Interviewer: A loop tryptophan, flanked by a phenylalanine and a proline, stands out at this site on a NUDIX domain-containing protein from the Bacteroidota/Chlorobiota group. The starting design is a 63-residue minibinder.

Target: MKKLIDAYIYRESSNEIEFLILQRAKDRIYADQWRMVGGKVKQNEEYAHAALREIEEEVQLRPSFFWVVPSINTFFEDKTNQILHIPAFAAKAPGTFSPILDDEHKRYKWIHISEVSDYIFWPEQQRLMVLIANIVEKKQIVSEWIIKY

Starting binder: SNYTEEELEFIISQLRALIAYNEEKLKTAGGKERAKLEGILAIARSQLAAAQERLAEVRRRNQ

Computed backbone of the complex, before any changes:
């Protein structure tokens, strides 16, 4: 069974939140698609460690603040009779951060929550971005969600 | 990226769900929203076709 994570990189300014999205370069299936950081969890790797590793590999960010989103992307896959759970993490970028992309991505963009449906196709990813924005804007991050590393 | 057979099956399942979701929304959409949904569907259908072709290739190699 494969294990996956999604990591939502955001920044804050003047009570506004923007999300970092990356455009894929080399994926034949998803070429030119805009996505957040994500990937596979390695054997014997914790989900939070995988999220931090993918963030570093894809954009060279050490987050100033890192927390688990209190909602999991869950899919039932009929052909394999499997339920998949994709944990979501939120990672705050410092204001001076400028991404350095790996070779799987060709450009990046910071988007406002009002732009999400123009770039992100997947309804559950849109929902999680809205959830993150609401939690951050209302200052409702619970201490148990915070990941120290 | 080298996708496994299982990964391609997952991708196909998710793209089919995405297409069905947006086809349902399209039934009542007009104007700018309709154009946006048609754009999403065109891309998702192309991605589905690519994933199905890749799955067939992987299955041939695994015989």
């Amino acid at each position: 069974m494969k294990k996956l994570i999604d990591a939502y990189i955001y920044r804050e300014s003047s009570n506004e939140i923007e999300f970092l999205i990356l455009q894929r370069a080399k994926d034949r299936i998803y070429a030119d698609q805009w996505r957040m950081v994500g990937g596979k969890v390695k054997q014997n790797e914790e989900y939070a460690h995988a999220a931090l590793r993918e963030i570093e590999e894809e954009v060279q960010l050490r987050p100033s603040f890192f927390w688990v989103v209190p909602s999991i992307n869950t899919f039932f896959e009929d052909k394999t009779n499997q339920i998949l759970h994709i944990p979501a993490f939120a990672a705050k970028a410092p204001g001076t951060f400028s991404p350095i992309l790996d070779d799987e991505h060709k450009r990046y963009k910071w988007i406002h929550i009002s732009e999400v449906s123009d770039y992100i196709f997947w309804p559950e990813q849109q929902r999680l971005m809205v959830l993150i924005a609401n939690i951050v804007e209302k200052k409702q991050i619970v201490s148990e969600w915070i990941i120290k590393y | 990226s080298n996708y496994t057979e299982e990964e391609l099956e997952f991708i196909i399942s998710q793209l089919r769900a995405l297409i069905a979701y947006n086809e349902e929304k399209l039934k009542t959409a007009g104007g700018k929203e309709r154009a946006k949904l048609e754009g999403i569907l065109a891309i998702a259908r192309s991605q589905l076709a690519a994933a199905q072709e890749r799955l067939a290739e992987v299955r041939r190699r695994n015989q």

What kind of evidence do we have?

Designer: Every structure and binding effect here is predicted by computer, and none is measured in a laboratory.

Interviewer: I only have budget for variants predicted to improve binding. Does the first round, Q14Y with L18D in helix 1, qualify?

Designer: It doesn't; predicted binding goes down. Neither this variant nor the start has a reliable placement on the target, so contacts can't explain the drop. The start remains the current lead.

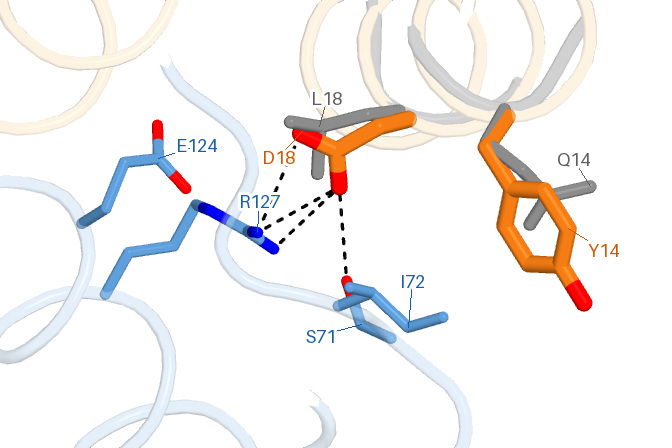
Q14Y and L18D near target Ser71, Ile72, Glu124 and Arg127, with the old binder laid onto the new pose, old side chains gray, new ones orange and target residues blue. Each close-up shows one of several predicted models, with close polar atoms joined by dashes; the text counts only contacts that most of the models share.

Interviewer: After Q47W in helix 2, how well does the binder bind?

Designer: Far better, the prediction says, and this becomes the current lead. With Gln47 the binder had no dependable pose. Trp47 nestles against the target's Ile29, Tyr30, Gln33 and Phe121 and hydrogen-bonds to the backbone of its Ala31. The broad ring probably anchors the binder by spanning two target loops.

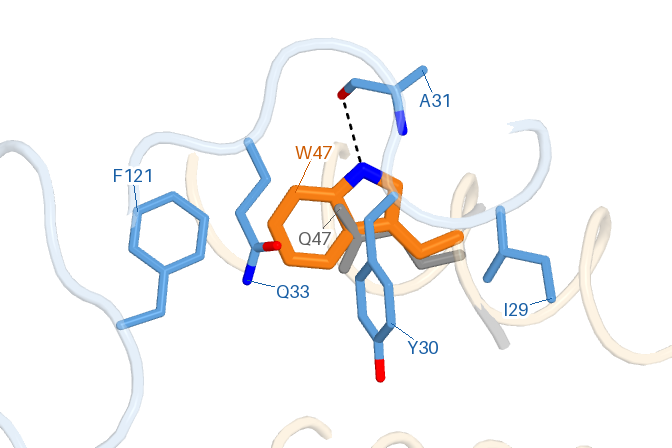
Q47W with target Ile29, Tyr30, Ala31, Gln33 and Phe121.

Interviewer: True or false: with Q14M, the binder is predicted to bind less well than the current lead.

Designer: True, so Gln14 stays. Both side chains rest against the target's Phe75 and Trp122, leaving the loss unexplained by contacts. Perhaps a polar tip suits this spot, even beside aromatic rings.

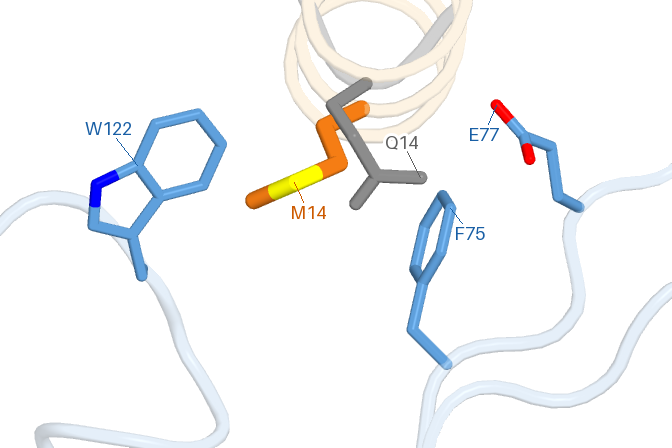
Q14M with target Phe75, Glu77 and Trp122.

Interviewer: Would F10H in helix 1 with R54F in helix 2 earn a place in my budget?

Designer: No; predicted binding is flat, and neither is kept. Phe10 lies against the target's Glu77 and Leu84. His10 keeps both, adds target Met1 and Phe75, and hydrogen-bonds to Glu77. Phe54 swaps Arg54's positive charge, close to the target's equally positive Arg28, for contact with Arg28 and Ile29. Both look helpful, yet together they bring no gain.

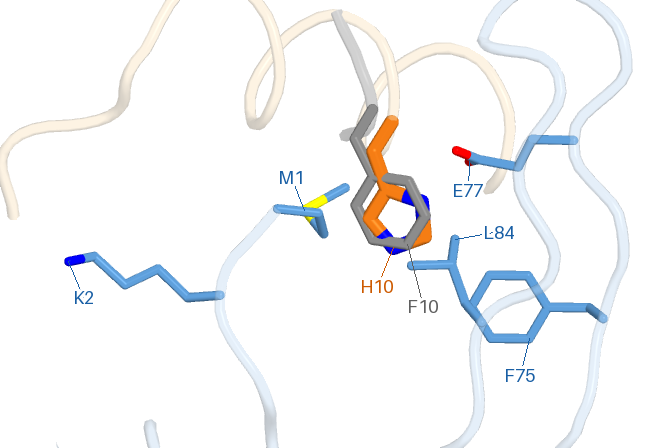
F10H with target Met1, Lys2, Phe75, Glu77 and Leu84.

Interviewer: How does the binder fare after F10Y?

Designer: Probably about as well as before, so Phe10 stays. Tyr10 holds on to the target's Leu84 and trades its Glu77 for Met1 and Phe75. The added hydroxyl appears to be tolerated without contributing.

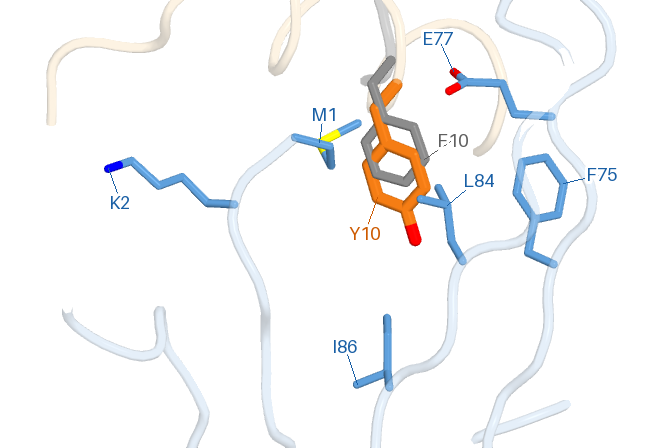
F10Y with target Met1, Phe75, Glu77 and Leu84.

Interviewer: True or false: pairing F10Y with S13F, also in helix 1, weakens predicted binding.

Designer: False; it is about level, and the current lead stands. Tyr10 now meets target Met1, Glu77 and Leu84, while Phe13 only grazes Glu77, as Ser13 did. Binder Tyr3 picks up target Asp27, and binder Gln14 loses target Phe75. The extra ring seems to find little to cover.

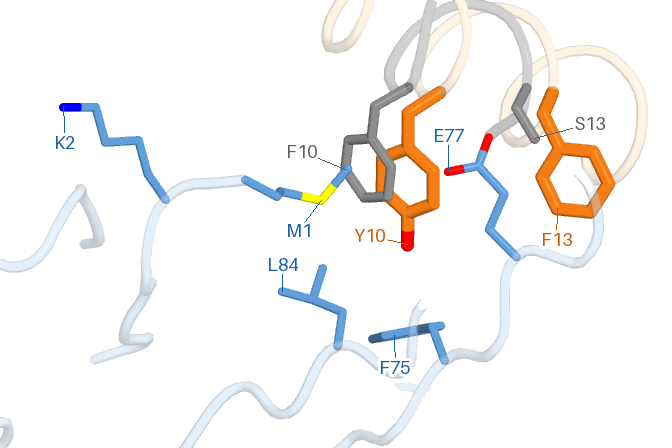
F10Y and S13F with target Met1, Phe75, Glu77 and Leu84.

Interviewer: Is R54L worth paying for?

Designer: No; computed binding hardly moves, so Arg54 remains. Leu54 removes the like-charge pairing with the target's Arg28 and leans on Arg28 and Ile29. That suggests the repulsion costs little, perhaps because water screens it.

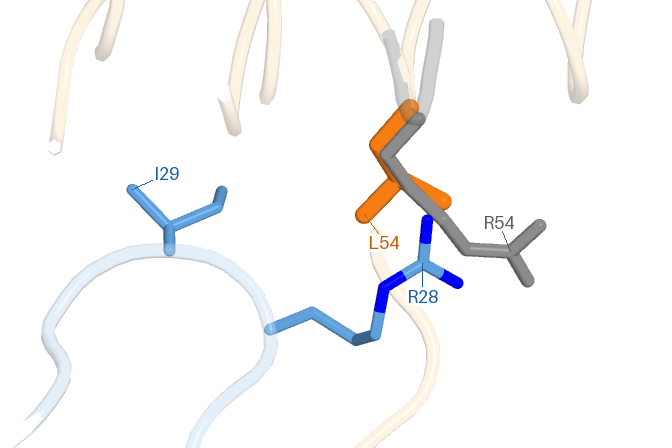
R54L with target Arg28 and Ile29.

Interviewer: What should I expect of binding after F10L?

Designer: Much the same, and it isn't adopted. Leu10 touches the same target residues as Phe10, Glu77 and Leu84. Apparently this patch of strand doesn't require an aromatic partner.

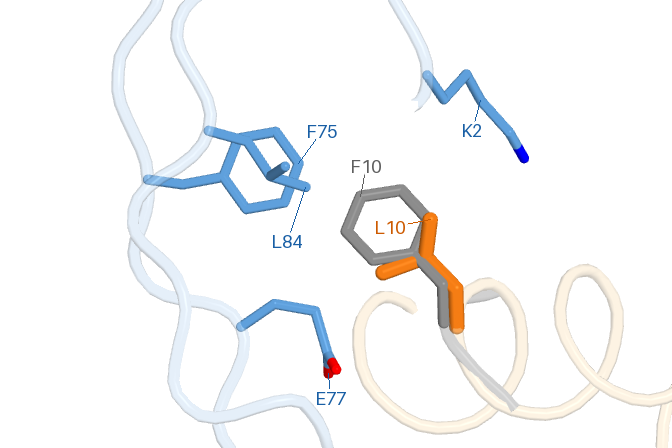
F10L with target Lys2, Phe75, Glu77 and Leu84.

Interviewer: True or false: R54E leaves the binder behind the current lead.

Designer: False; it is predicted to bind about as well, and Arg54 stays. Glu54 turns the repulsion with target Arg28 into a salt bridge. Since positive, negative and nonpolar side chains all fare alike, I infer that this position matters little.

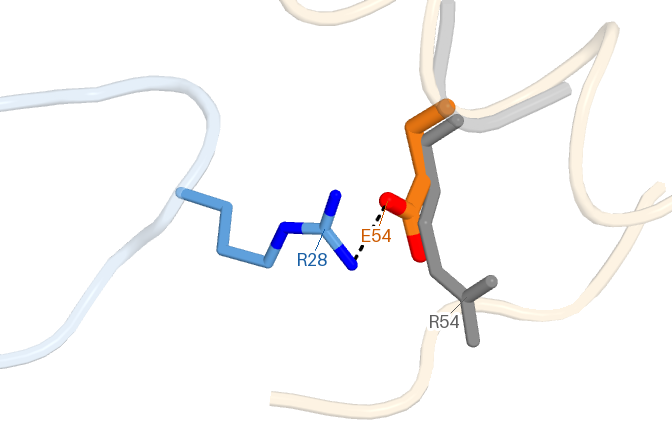
R54E with target Arg28.

Interviewer: Do I40F and A51M, both in helix 2, qualify for my budget?

Designer: They don't; predicted binding falls sharply, and both are discarded. Ile40 sat against the target's Phe121 and Ala51 against its Ile29. With both enlarged, the binder has no trustworthy pose. Crowding is plausible, but I can't say which replacement is responsible.

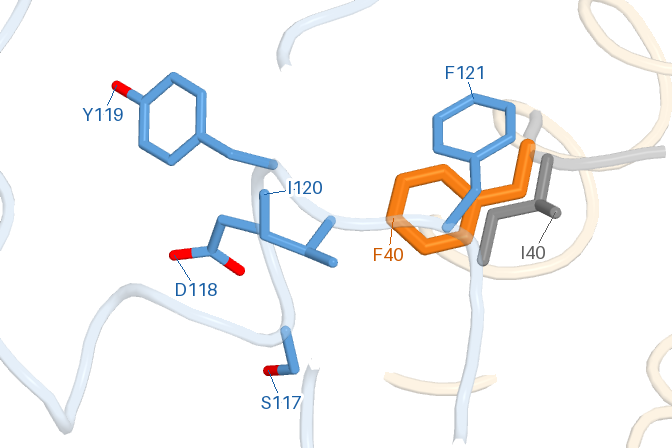
I40F with target Ser117, Asp118, Tyr119, Ile120 and Phe121.

Interviewer: How well does it bind after W47V?

Designer: Far less well in the prediction, so Trp47 stays. The binder again lacks a reliable placement. A short, branched valine presumably can't reach from the target's Ile29 and Tyr30 across to Phe121, and it has no side-chain donor for the backbone of target Ala31.

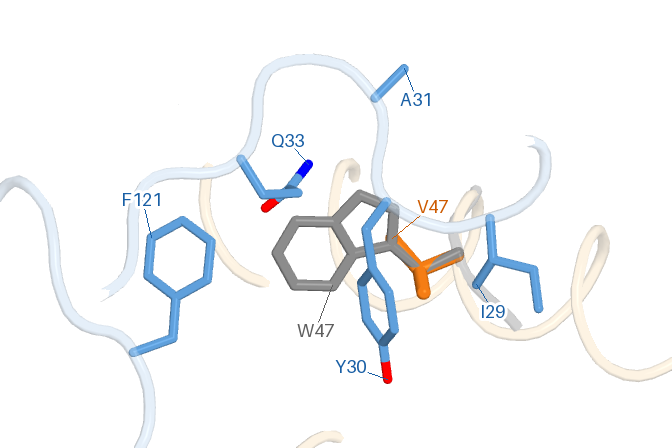
W47V with target Ile29, Tyr30, Ala31, Gln33 and Phe121.

Interviewer: True or false: L18M lowers predicted binding.

Designer: True, and Leu18 is retained. Met18 keeps leucine's contacts with target Phe121 and Trp122 and adds Pro123. Around it, binder Leu15 and Ala44 gain target Phe121, and binder Ala50 gains target Ile29. But binder Tyr21, Lys36 and Ile43 stop resting against target Pro123, Ser117 and Phe121, respectively. The longer, more flexible chain may reseat the helices less snugly.

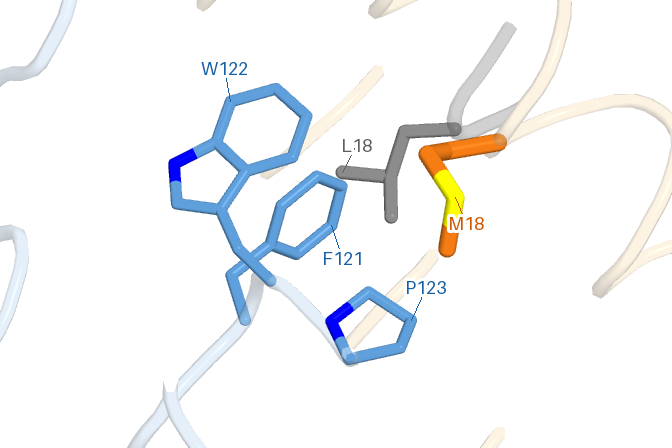
L18M with target Phe121, Trp122 and Pro123.

Interviewer: Should I spend on K36Y with E57W, both in helix 2?

Designer: No; predicted binding drops, and neither is kept. Tyr36 still touches and hydrogen-bonds to target Ser117, now at its backbone, but loses Lys36's salt bridge to target Asp118. Trp57 gives up Glu57's salt bridge to target Arg28 and finds no lasting partner. Binder Tyr3 gains target Asp27. The lost charge pairs may explain the drop, though their effects can't be separated.

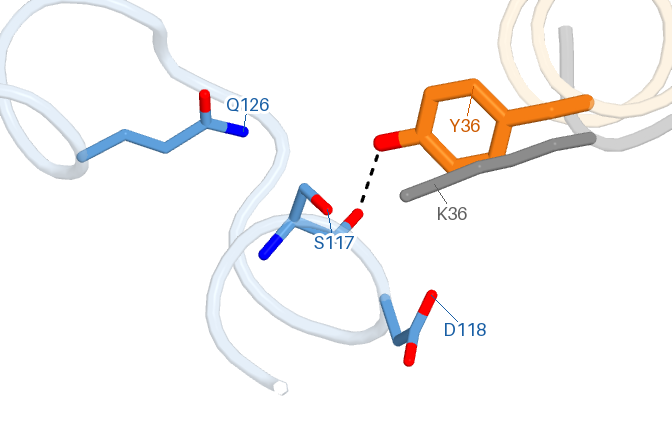
K36Y with target Ser117, Asp118 and Gln126.

Interviewer: And how is binding after W47T?

Designer: Probably weaker, so Trp47 remains. Thr47 still touches target Ile29 and Tyr30 and hydrogen-bonds to Gln33, but loses Phe121 and the bond to Ala31. Binder Tyr3 and Ile43 gain target Asp27 and Gln33, while binder Gln14 and Lys36 ease away from target Phe75 and Ser117. The hydroxyl may be why threonine suffers less than valine, but it seems a poor substitute for the ring's reach.

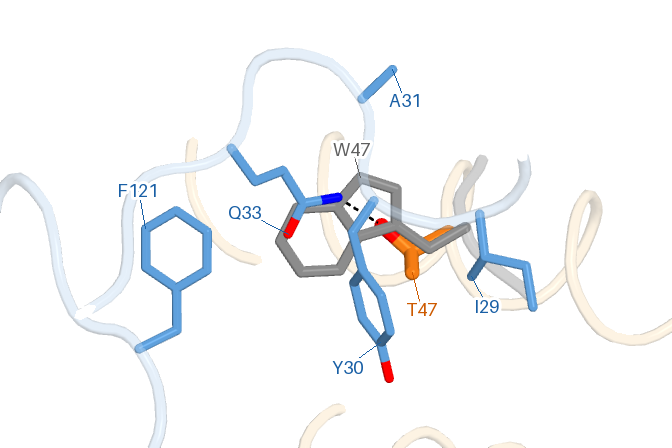
W47T with target Ile29, Tyr30, Ala31, Gln33 and Phe121.

Interviewer: True or false: with Q14K, the binder no longer matches the current lead.

Designer: False; it is predicted to bind better, and becomes the current lead. Lys14 lies along target Phe75 and Trp122, as Gln14 did, and adds a salt bridge to target Glu124. Methionine touched the same rings and did worse, so the charged tip is the likely advantage.

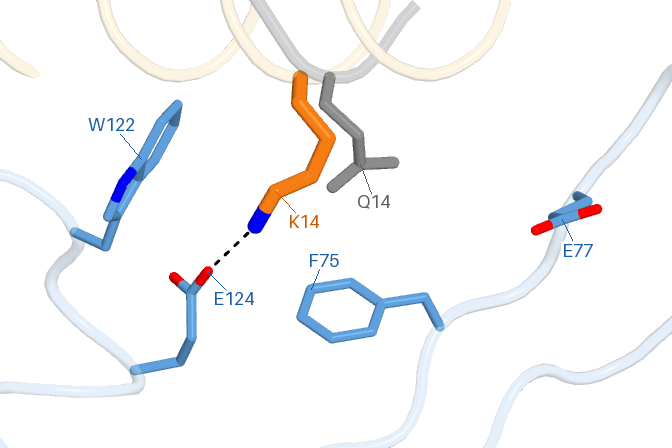
Q14K with target Phe75, Glu77, Trp122 and Glu124.

Interviewer: Does F10M with A50R, in helix 2, make my budget?

Designer: It doesn't; modelled binding declines, and both are dropped. In the current lead, Phe10 covers target Met1, Phe75, Glu77 and Leu84, whereas Met10 keeps only Phe75 and Glu77. Ala50 just brushed target Arg28 and Ile29; Arg50 presses against Ile29 and hydrogen-bonds to Arg28's backbone. Binder Ile11 loses target Ile29, and the salt bridges from binder Lys14 to target Glu124 and binder Glu57 to target Arg28 disappear. Either replacement could be disturbing the fit.

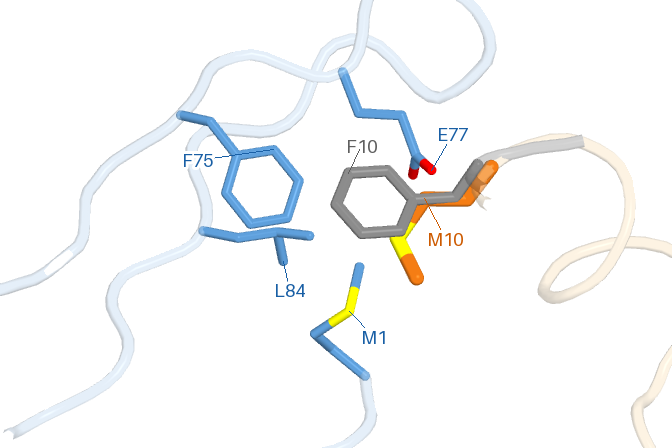
F10M with target Met1, Phe75, Glu77 and Leu84.

Interviewer: After E7D and N22Y in helix 1, how well does it bind?

Designer: Probably better, and both enter the current lead. Asp7 preserves Glu7's salt bridge to target Lys40. Asn22 had no steady partner, while Tyr22 rests on target Phe121 and hydrogen-bonds to its backbone. Binder Phe10 trades target Met1 for Leu4, and binder Ala50 settles against target Ile29. Tyr22 offers the more obvious explanation, but neither replacement appears alone.

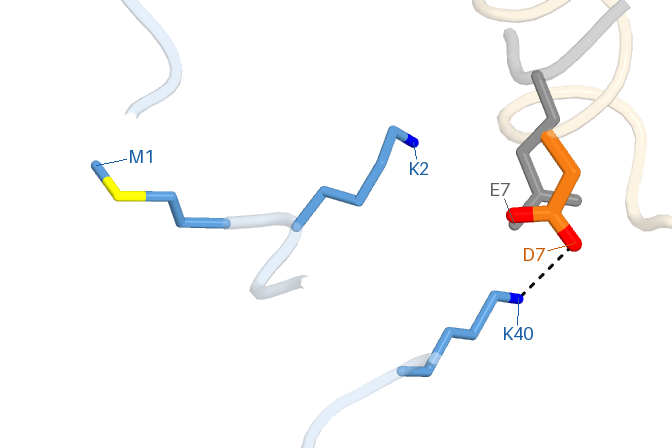
E7D with target Met1, Lys2 and Lys40.

Interviewer: True or false: E6M, in helix 1, costs predicted binding.

Designer: False; it comes out about equal, and Glu6 stays. Met6 loses the salt bridge to target Lys2 and makes no stable contact of its own. Binder Lys36 gains packing with target Asp118, and binder Phe10 loses target Leu4. That salt bridge appears dispensable.

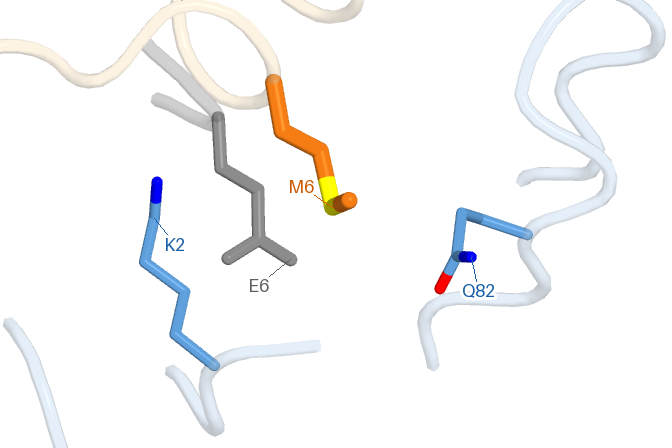
E6M with target Lys2 and Gln82.

Interviewer: Which design is best overall?

Designer: The one carrying Q47W, Q14K, E7D and N22Y. It is predicted to bind far better than the start, with a confidently modelled interface.

Final binder: SNYTEEDLEFIISKLRALIAYYEEKLKTAGGKERAKLEGILAIARSWLAAAQERLAEVRRRNQ

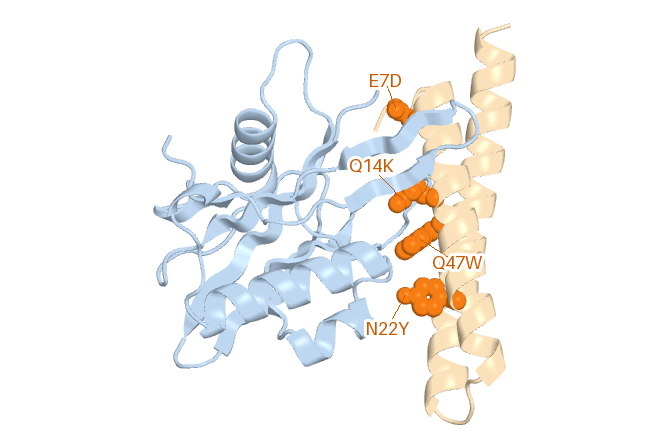
The whole final complex, with the target pale blue, the binder pale orange and side chains that differ from the start as orange spheres.

Interviewer: So what does this target want from a binder?

Designer: Above all, the predictions favor tryptophan at binder position 47, spanning the target's Ile29, Tyr30 and Phe121 and bonding to its Ala31 backbone. Around the target's Phe121 and Trp122, they favor a nonpolar cluster of binder Leu15, Leu18, Ile40 and Ile43, with Tyr22 a likely help. Lysine is preferred at binder position 14, although its salt bridge to target Glu124 is absent from the final model, so that explanation stays tentative. The best design also pairs binder Asp7 with target Lys40, and binder Lys36 with target Asp118.

Binder position 10 accepts phenylalanine, tyrosine or leucine, and positions 6, 13 and 54 look forgiving. The predictions argue against small side chains at 47, methionine at 14 or 18, enlarging 40 and 51 together, swapping both charges at 36 and 57 for aromatics, and combining Met10 with Arg50.